# Side-chain replacements in a nanobody against quinoa glutathione transferase

The target is glutathione transferase from Chenopodium quinoa.

Target sequence: MANIVVWMEVKAHRFDPIATKLIHELLFTDFFGKEIDNAFVEENEAQLAKVLDVYKARLAMSKYLACKYFTLADLDHMPALQYLMRTKVKQLIDERPHVSAWCKDGLTRLAWEKVWALQEKRLKWLN

Starting nanobody binder, numbered sequentially along the chain: QVQLQESGGGLVQAGGSLRLSCAASGNTFYLFLMGWYRQAPGKEREFVAAISDDGNTKYADSVKGRFTISRDNAKNTVYLQMNSLKPEDTAVYYCASIAFDYWGQGTQVTVSS

Predicted starting complex, target first:
């Protein structure tokens, strides 16, 4: 119970700020007519790796972040992970087998796949 | 989860100005790429403007130089300043979280000649 809140706070304060910077820089910079800043990406990849090491330690002991079953604490990560897995950041996740397995489990759930299909359609409206 | 609420629409004469607001509530993760779309009667929804959380902007060609998108991250609010309005700008304007599938209910803008 309390673990769900804890891991949602970890997401909000540790994971999200870094993930947002990487998603924007790697996937949306061209949309704004700008070039990717590789030094900024490398800095945030290093910071994300530290966060993923915390996730690695937890997911080595538990299939899901908060408890033995999939909860909102896991689901809340899927929108960011869907984007990150489409970038070179995928390597940081894949080199951590328990994190990679957790990520793939969440991203292949039927309910999430339906949500993502709608998001891809909307992104096409950006030209 | 995020909820978006537009305001500031109305009736204005050609050449006039309006300022739209979009108040966001919920998980701010979903707000890193925000924008405005519009839909005129009988037409498809079209892109108007976008703004990232670090202030980068992009505009549709039809509104460049007349519309300005901005945001106040402390208030989780996005604005669209619309100047030099034309009858062709008449539409329902929607606030959106562009990277995610969240939309407001829309606010009507009507520009009379």
């Amino acid at each position: 119970m309390a673990n769900i809140v804890v891991w949602m706070e970890v997401k909000a304060h540790r994971f999200d700020p870094i993930a947002t910077k990487l998603i924007h820089e790697l996937l949306f910079t061209d949309f704004f007519g700008k070039e990717i800043d590789n030094a900024f990406v490398e800095e945030n990849e290093a910071q994300l790796a530290k966060v993923l090491d915390v996730y690695k330690a937890r997911l080595a002991m538990s299939k899901y972040l908060a408890c033995k079953y999939f909860t909102l604490a896991d689901l809340d990560h899927m929108p960011a992970l869907q984007y990150l897995m489409r970038t070179k950041v995928k390597q940081l996740i894949d080199e951590r087998p328990h994190v990679s397995a957790w990520c793939k489990d969440g991203l292949t759930r039927l309910a999430w796949e339906k949500v993502w299909a709608l998001q891809e359609k909307r992104l096409k409206w950006l030209n | 989860q995020v909820q978006l609420q537009e305001s500031g629409g109305g009736l204005v004469q050609a050449g006039g100005s309006l300022r739209l607001s979009c108040a966001a509530s919920g998980n701010t993760f979903y707000l890193f790429l925000m924008g405005w779309y519009r839909q005129a009667p009988g037409k498809e929804r079209e892109f108007v403007a976008a703004i990232s959380d670090d202030g980068n902007t992009k505009y549709a060609d039809s509104v460049k130089g007349r519309f300005t998108i901005s945001r106040d991250n402390a208030k989780n609010t996005v604005y669209l300043q619309m100047n030099s309005l034309k009858p062709e700008d008449t539409a329902v304007y929607y606030c959106a979280s562009i990277a995610f599938d969240y939309w407001g209910q829309g606010t009507q803008v009507t520009v009379s000649s």

All structures and binding effects described here are computed predictions, and none has been measured.

## 1. L33F

The L33F design is expected to bind the target more tightly than the starting nanobody, our first reference. In the binder's CDR1 loop, Leu33 lies against target Phe28 and Phe32. Phenylalanine keeps both neighbors and also reaches target Phe31 and Leu126, so the larger ring probably fills this hydrophobic patch more completely. Binder Asp101 also gains packing against target Gln119 and Arg122. This design becomes the reference.

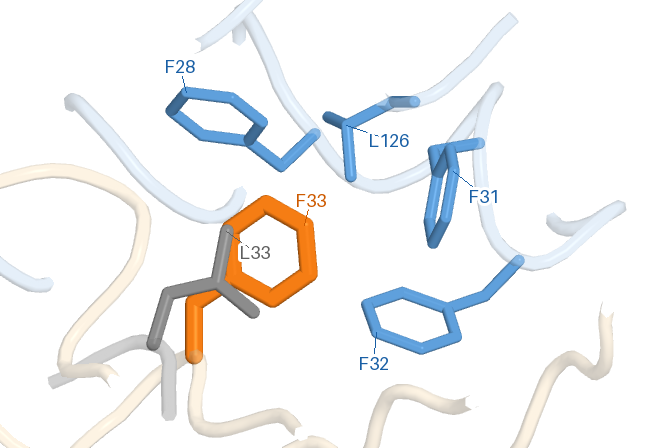
L33F beside target Phe28, Phe31, Phe32 and Leu126, with the old side chain gray, the new one orange and target residues blue. These views use one predicted model apiece and draw its polar contacts as dashes; a bond that most other predictions lack is treated as absent in the text.

## 2. F100L

The F100L design is predicted to bind much less strongly than the reference. Phe100, in the binder's CDR3, rests on target Pro79, whereas leucine only grazes target Gln119 and Arg122. The binder's framework also loses contacts, from Phe47 to target Leu126 and from Trp103 to target Trp125. Hydrophobicity alone seems insufficient without the ring's shape and reach. Phe100 stays.

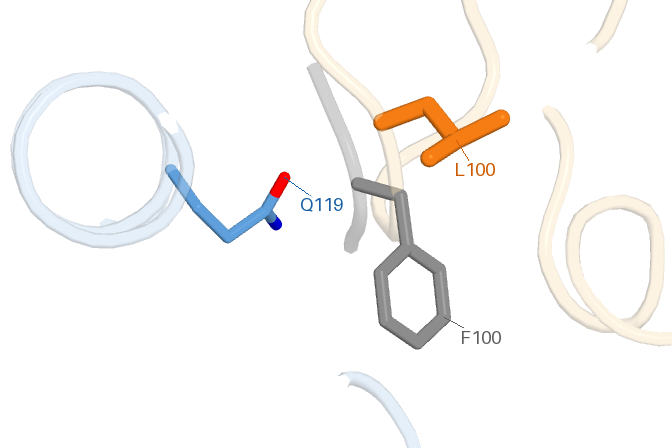
F100L near target Gln119, with the old binder laid onto the new pose.

## 3. A50M

With A50M, binding is expected to fall sharply relative to the reference. Ala50, in the binder's CDR2, sets its methyl group against target Phe31 and Phe32. The methionine design yields no reliable pose, so its contacts cannot be read. A plausible explanation is that a long side chain has no room beneath these rings. Ala50 is kept.

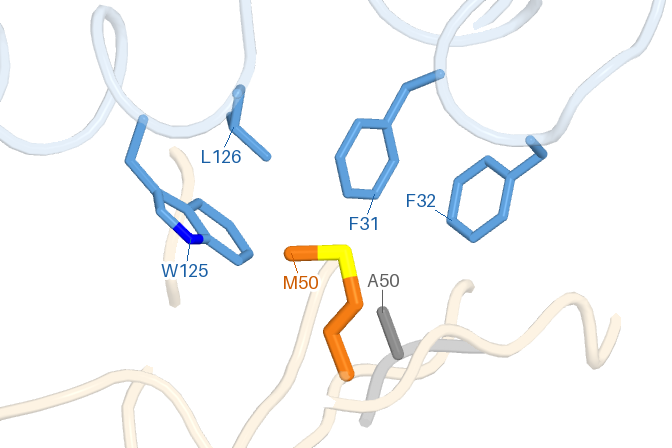
A50M with target Phe31, Phe32, Trp125 and Leu126.

## 4. N56Y

The predicted effect of N56Y on binding is unfavorable. Asn56, in the binder's CDR2, lies against target Phe32 and Lys34, and tyrosine meets the same residues. The added ring finds no new partner, although the contacts do not explain why it does worse. The reference is unchanged.

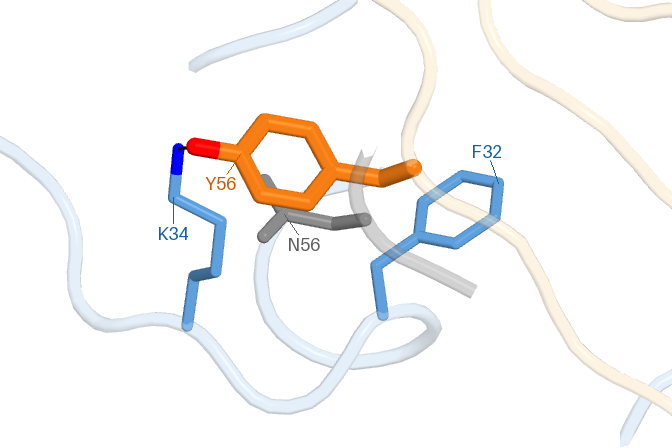
N56Y beside target Phe32 and Lys34.

## 5. N56K

With N56K, modelled engagement of the target stays about level with the reference. Lysine also lies against target Phe32 and Lys34. Elsewhere, binder Ile98 gains a backbone hydrogen bond to target Gln119, while binder Lys58 loses its bond to the backbone of target Phe31, and some packing on target Arg122 and Trp125 disappears. These shifts may offset one another. The replacement is not carried forward.

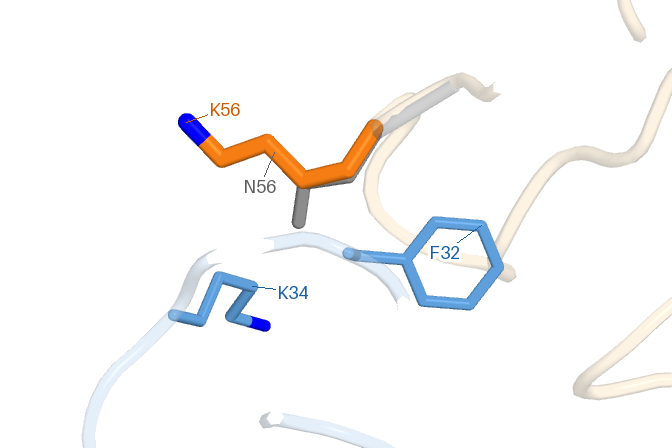
N56K beside target Phe32 and Lys34.

## 6. D53G

Compared with the reference, the D53G design is expected to bind more weakly. Asp53, in the binder's CDR2, only brushes target His24. Glycine makes no lasting contact, though binder Ser52 now meets that histidine. So small a change in contacts explains little, and the cost may instead come from glycine making the loop more flexible. Asp53 stays.

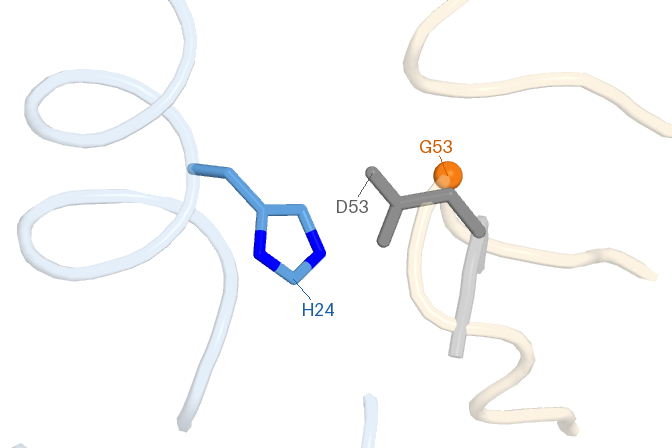
D53G near target His24.

## 7. Y30W

The Y30W design is predicted to bind less strongly than the reference. Tyr30, in the binder's CDR1, hydrogen-bonds to target Lys11 and rests against target Thr20. Tryptophan retains only a glancing contact with Lys11, and binder Lys58 loses its bond to the backbone of target Phe31. The bulkier ring appears to fit this site poorly, and Tyr30 is kept.

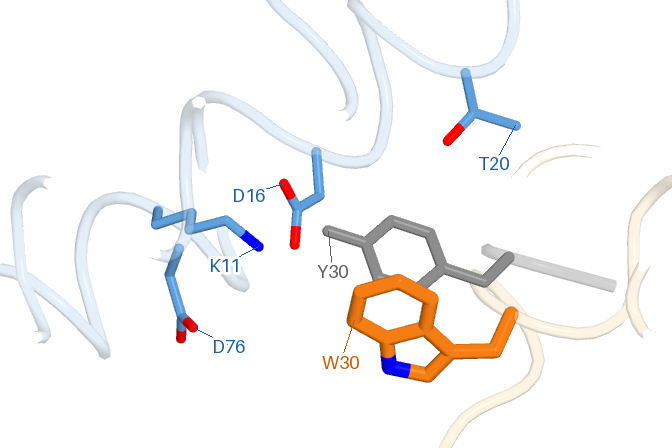
Y30W with target Lys11, Asp16, Thr20 and Asp76.

## 8. A99P

With A99P, binding is expected to drop far below that of the reference. Ala99, in the binder's CDR3, touches target Phe28 and forms backbone hydrogen bonds to target Tyr83 and Gln119. Proline preserves these and adds packing on Tyr83, so the local contacts do not explain the drop. Its rigid ring may strain the loop: binder Asp101 loses contact with target Gln119, as does binder Phe33 with target Leu126. Ala99 remains in the reference.

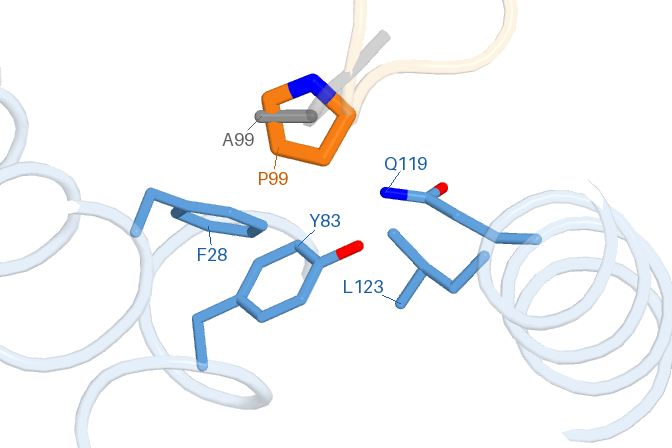
A99P among target Phe28, Tyr83, Gln119 and Leu123.

## 9. F100H

F100H is predicted to be strongly unfavorable for binding. Histidine gives up the contact of binder Phe100 with target Pro79, instead touching target Tyr83 and hydrogen-bonding to target Gln119. Other binder residues gain contacts with target Pro79 and His24 but lose them with Thr20, Gln119 and Trp125. A smaller, polar ring seems a poor substitute at this largely nonpolar site. The reference stands.

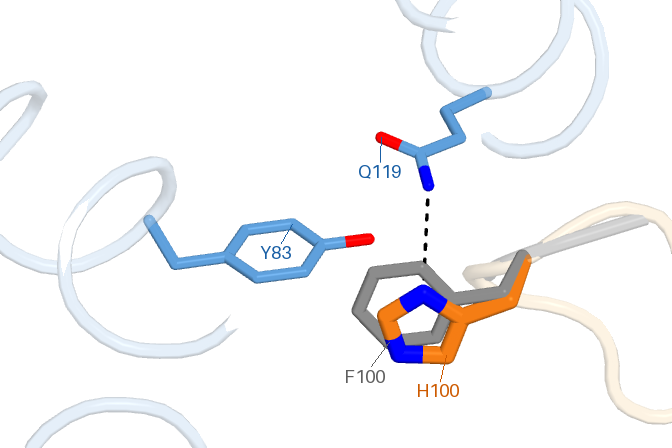
F100H beside target Tyr83 and Gln119, with the old binder laid onto the new pose.

## 10. F100Y

With F100Y, modelled engagement of the target weakens relative to the reference. Tyrosine keeps the contact with target Pro79 and adds a hydrogen bond to target Thr20, which may not repay the cost of taking its hydroxyl out of water. The setback is smaller than with leucine or histidine, consistent with a preference for a six-membered ring against Pro79. Binder Phe100 is retained.

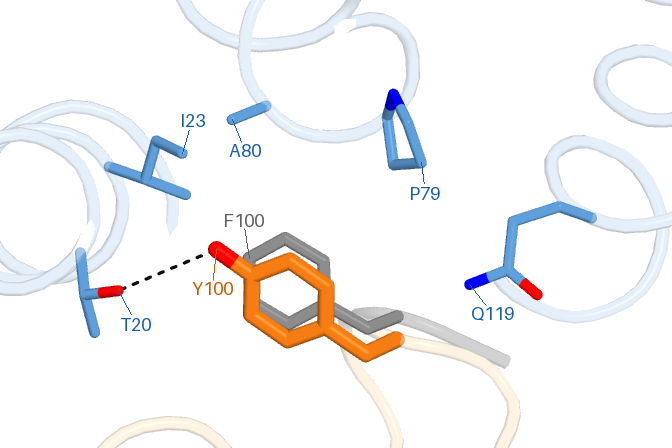
F100Y with target Thr20, Ile23, Pro79, Ala80 and Gln119.

## 11. F32Y

Compared with the reference, the F32Y design is expected to bind more tightly. The binder's Phe32, in CDR1, lies along target Thr20, Ile23, His24 and Phe28, whereas tyrosine sits against Lys21 and His24, a more polar setting that may suit its hydroxyl.

Backbone hydrogen bonds appear from binder Phe29 to target Thr20 and from binder Ser97 to target Arg122. Meanwhile, binder Phe33 trades target Phe31 and Leu126 for His24. The gain may therefore reflect a wider resettling of the interface. This design becomes the reference.

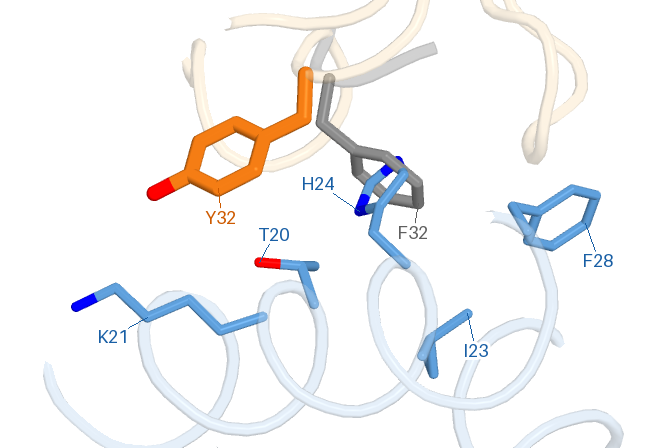
F32Y with target Thr20, Lys21, Ile23, His24 and Phe28.

## 12. F29P

The F29P design is predicted to bind more strongly than the reference. At this position in the binder's CDR1, both residues touch target Pro17 and Thr20 and form a backbone hydrogen bond to Thr20. The contacts thus leave the gain unexplained, though proline may hold the loop in a shape ready for binding. The reference now carries F29P+F32Y+L33F.

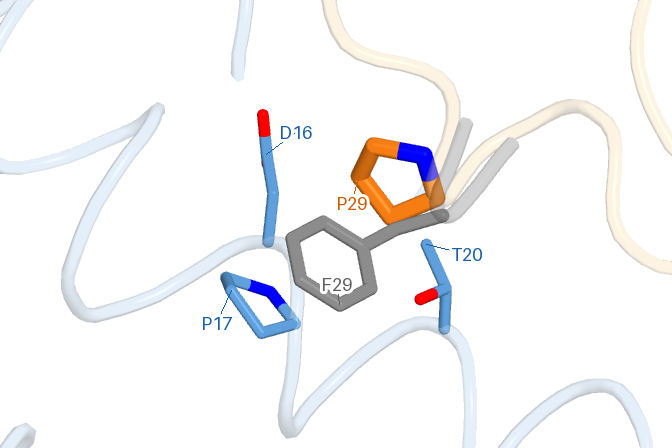
F29P beside target Asp16, Pro17 and Thr20.

## 13. A99S

With A99S, binding is expected to decrease relative to the reference. Serine keeps alanine's contacts and adds a hydrogen bond to target His24. Packing shifts elsewhere, with both gains and a loss, and hydrogen bonds vanish from binder Pro29 to target Thr20 and from binder Tyr30 to target Asp16. Accommodating a hydroxyl beside target Phe28 may cost more than the new bond returns. Ala99 stays.

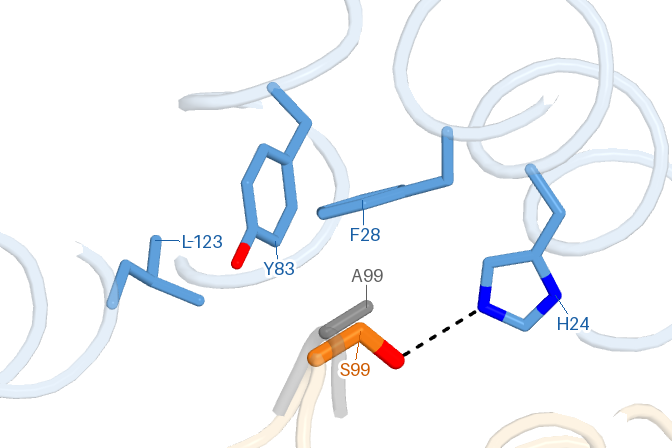
A99S among target His24, Phe28, Tyr83 and Leu123.

## 14. Y30F

Y30F has essentially no predicted effect on binding. Removing the hydroxyl from binder Tyr30 eliminates hydrogen bonds to target Lys11 and Asp16, but the ring still lies against Asp16 and Thr20. Together with Y30W, this suggests that ring fit matters more here than these bonds, for which water can compete. The reference keeps Tyr30.

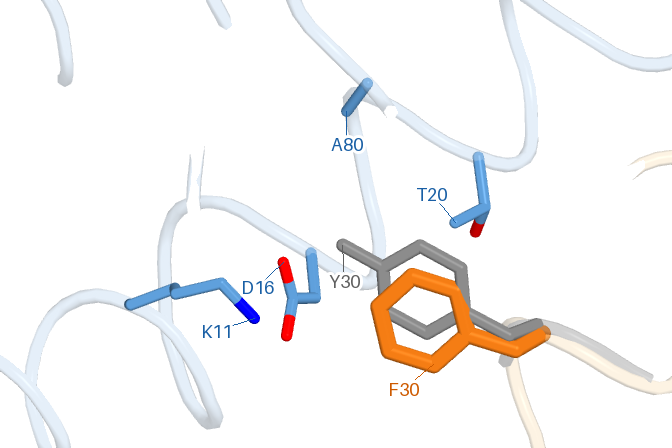
Y30F with target Lys11, Asp16, Thr20 and Ala80.

## 15. Y32F+S52D

With Y32F+S52D, modelled engagement of the target strengthens relative to the reference. The restored binder Phe32 leaves target Lys21 and again lies along Thr20, Ile23, His24 and Phe28. In CDR2, binder Ser52 touches only target Phe32, while aspartate also contacts target His24 and hydrogen-bonds to it. Binder Phe33 regains target Phe31 and Leu126, although CDR1 loses hydrogen bonds to target Asp16 and Thr20.

A carboxylate is a good partner for histidine, but neither replacement is tested alone on this reference, so the credit belongs to the pair. Both are carried forward.

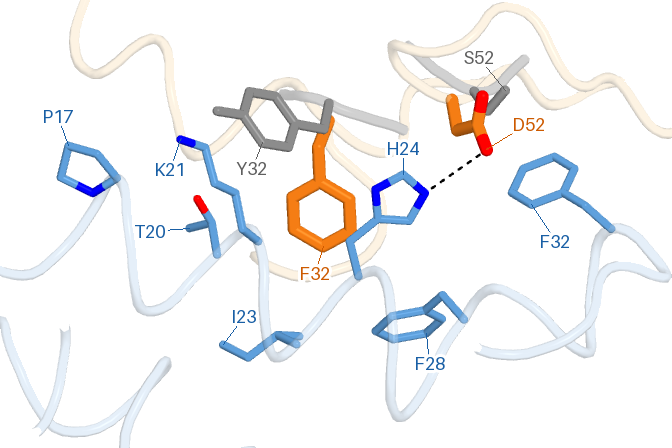
Y32F+S52D with target Pro17, Thr20, Lys21, Ile23, His24, Phe28 and Phe32.

## 16. A50R

Compared with the reference, the A50R design is expected to bind far more weakly. Binder Ala50 fits against target Phe31 and Phe32, while the arginine design cannot be placed on the target with any certainty. Since neutral methionine and charged arginine both fare badly, size is the likeliest shared problem. Ala50 is kept.

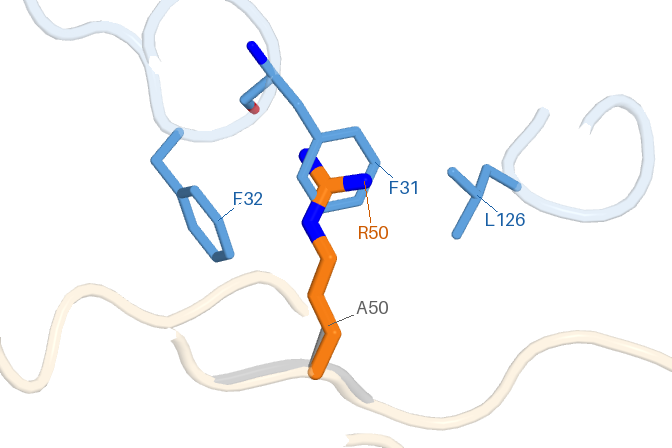
A50R with target Phe31, Phe32 and Leu126, the variant laid onto the earlier design's pose.

## 17. F33Y+D54S

The F33Y+D54S design is predicted to bind less strongly than the reference. Binder Tyr33 keeps target Phe28 and Phe32 but exchanges Phe31 and Leu126 for His24. In CDR2, Ser54 lacks even the faint contact that Asp54 makes with target His24. Some contacts form elsewhere, but binder Pro29 loses target Asp16, and binder Phe32 loses target Thr20 and Ile23. The tyrosine hydroxyl may disturb the hydrophobic patch, though the effects of the two replacements cannot be separated. Neither is kept.

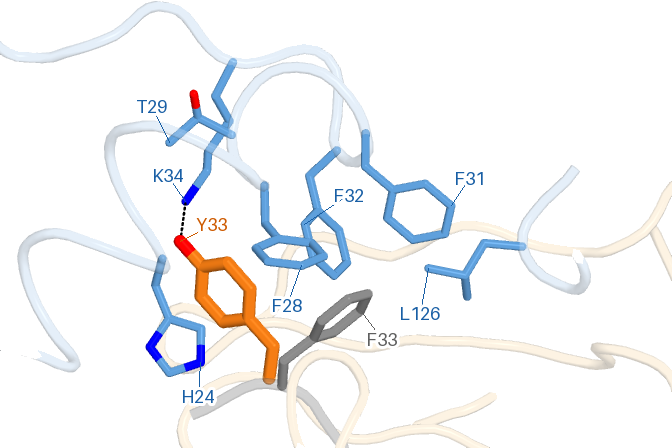
F33Y with target His24, Phe28, Thr29, Phe31, Phe32, Lys34 and Leu126.

## 18. D101F

With D101F, binding is expected to decline relative to the reference. Asp101, in the binder's CDR3, lies against target Gln119 and forms a salt bridge with target Arg122. Phenylalanine reaches target Pro79, Trp112, Val115, Trp116 and Gln119 but gives up the charge pair, and binder Phe32 loses target Ile23. The broader nonpolar contact apparently does not make up for these losses. Asp101 stays.

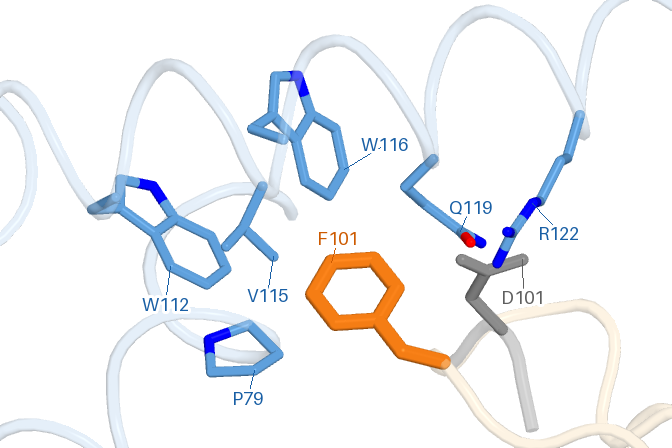
D101F with target Pro79, Trp112, Val115, Trp116, Gln119 and Arg122.

## The final design and what the target favors

The best design overall is design 15, which is predicted to bind far better than the starting nanobody and has a confidently modelled interface. It carries F29P+L33F+S52D, with position 32 back at its original phenylalanine.

Final sequence: QVQLQESGGGLVQAGGSLRLSCAASGNTPYLFFMGWYRQAPGKEREFVAAIDDDGNTKYADSVKGRFTISRDNAKNTVYLQMNSLKPEDTAVYYCASIAFDYWGQGTQVTVSS

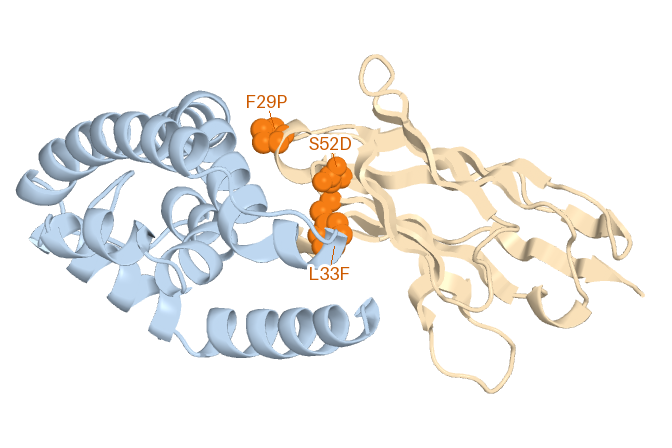
The whole final complex, with the target pale blue, the binder pale orange and side chains that differ from the start shown as orange spheres.

The predictions favor a binder that covers the target's hydrophobic surfaces with plain aromatic rings. Binder Phe33 spans target Phe28, Phe31, Phe32 and Leu126, and binder Phe100 sits against target Thr20, Pro79 and Ala80. Binder position 30 accepts tyrosine or phenylalanine, and each of these rings appears at position 32 in an improved design. Framework residues Tyr37, Arg45, Phe47 and Trp103 together cover target Trp125 and Leu126, though replacements there are untested.

Around these rings, the predictions favor alanine at binder positions 50 and 99 and proline at 29. The favored polar contacts are binder Asp101 with target Arg122 and, in combination with binder Phe32, Asp52 with target His24.

The predictions argue most strongly against long side chains at binder position 50, proline at 99, and leucine or histidine at 100. They also disfavor tryptophan at 30, glycine at 53, tyrosine at 56, phenylalanine at 101 and the pair F33Y+D54S. At positions 99 and 100, they favor leaving the side chain nonpolar, even where a hydroxyl would add a hydrogen bond.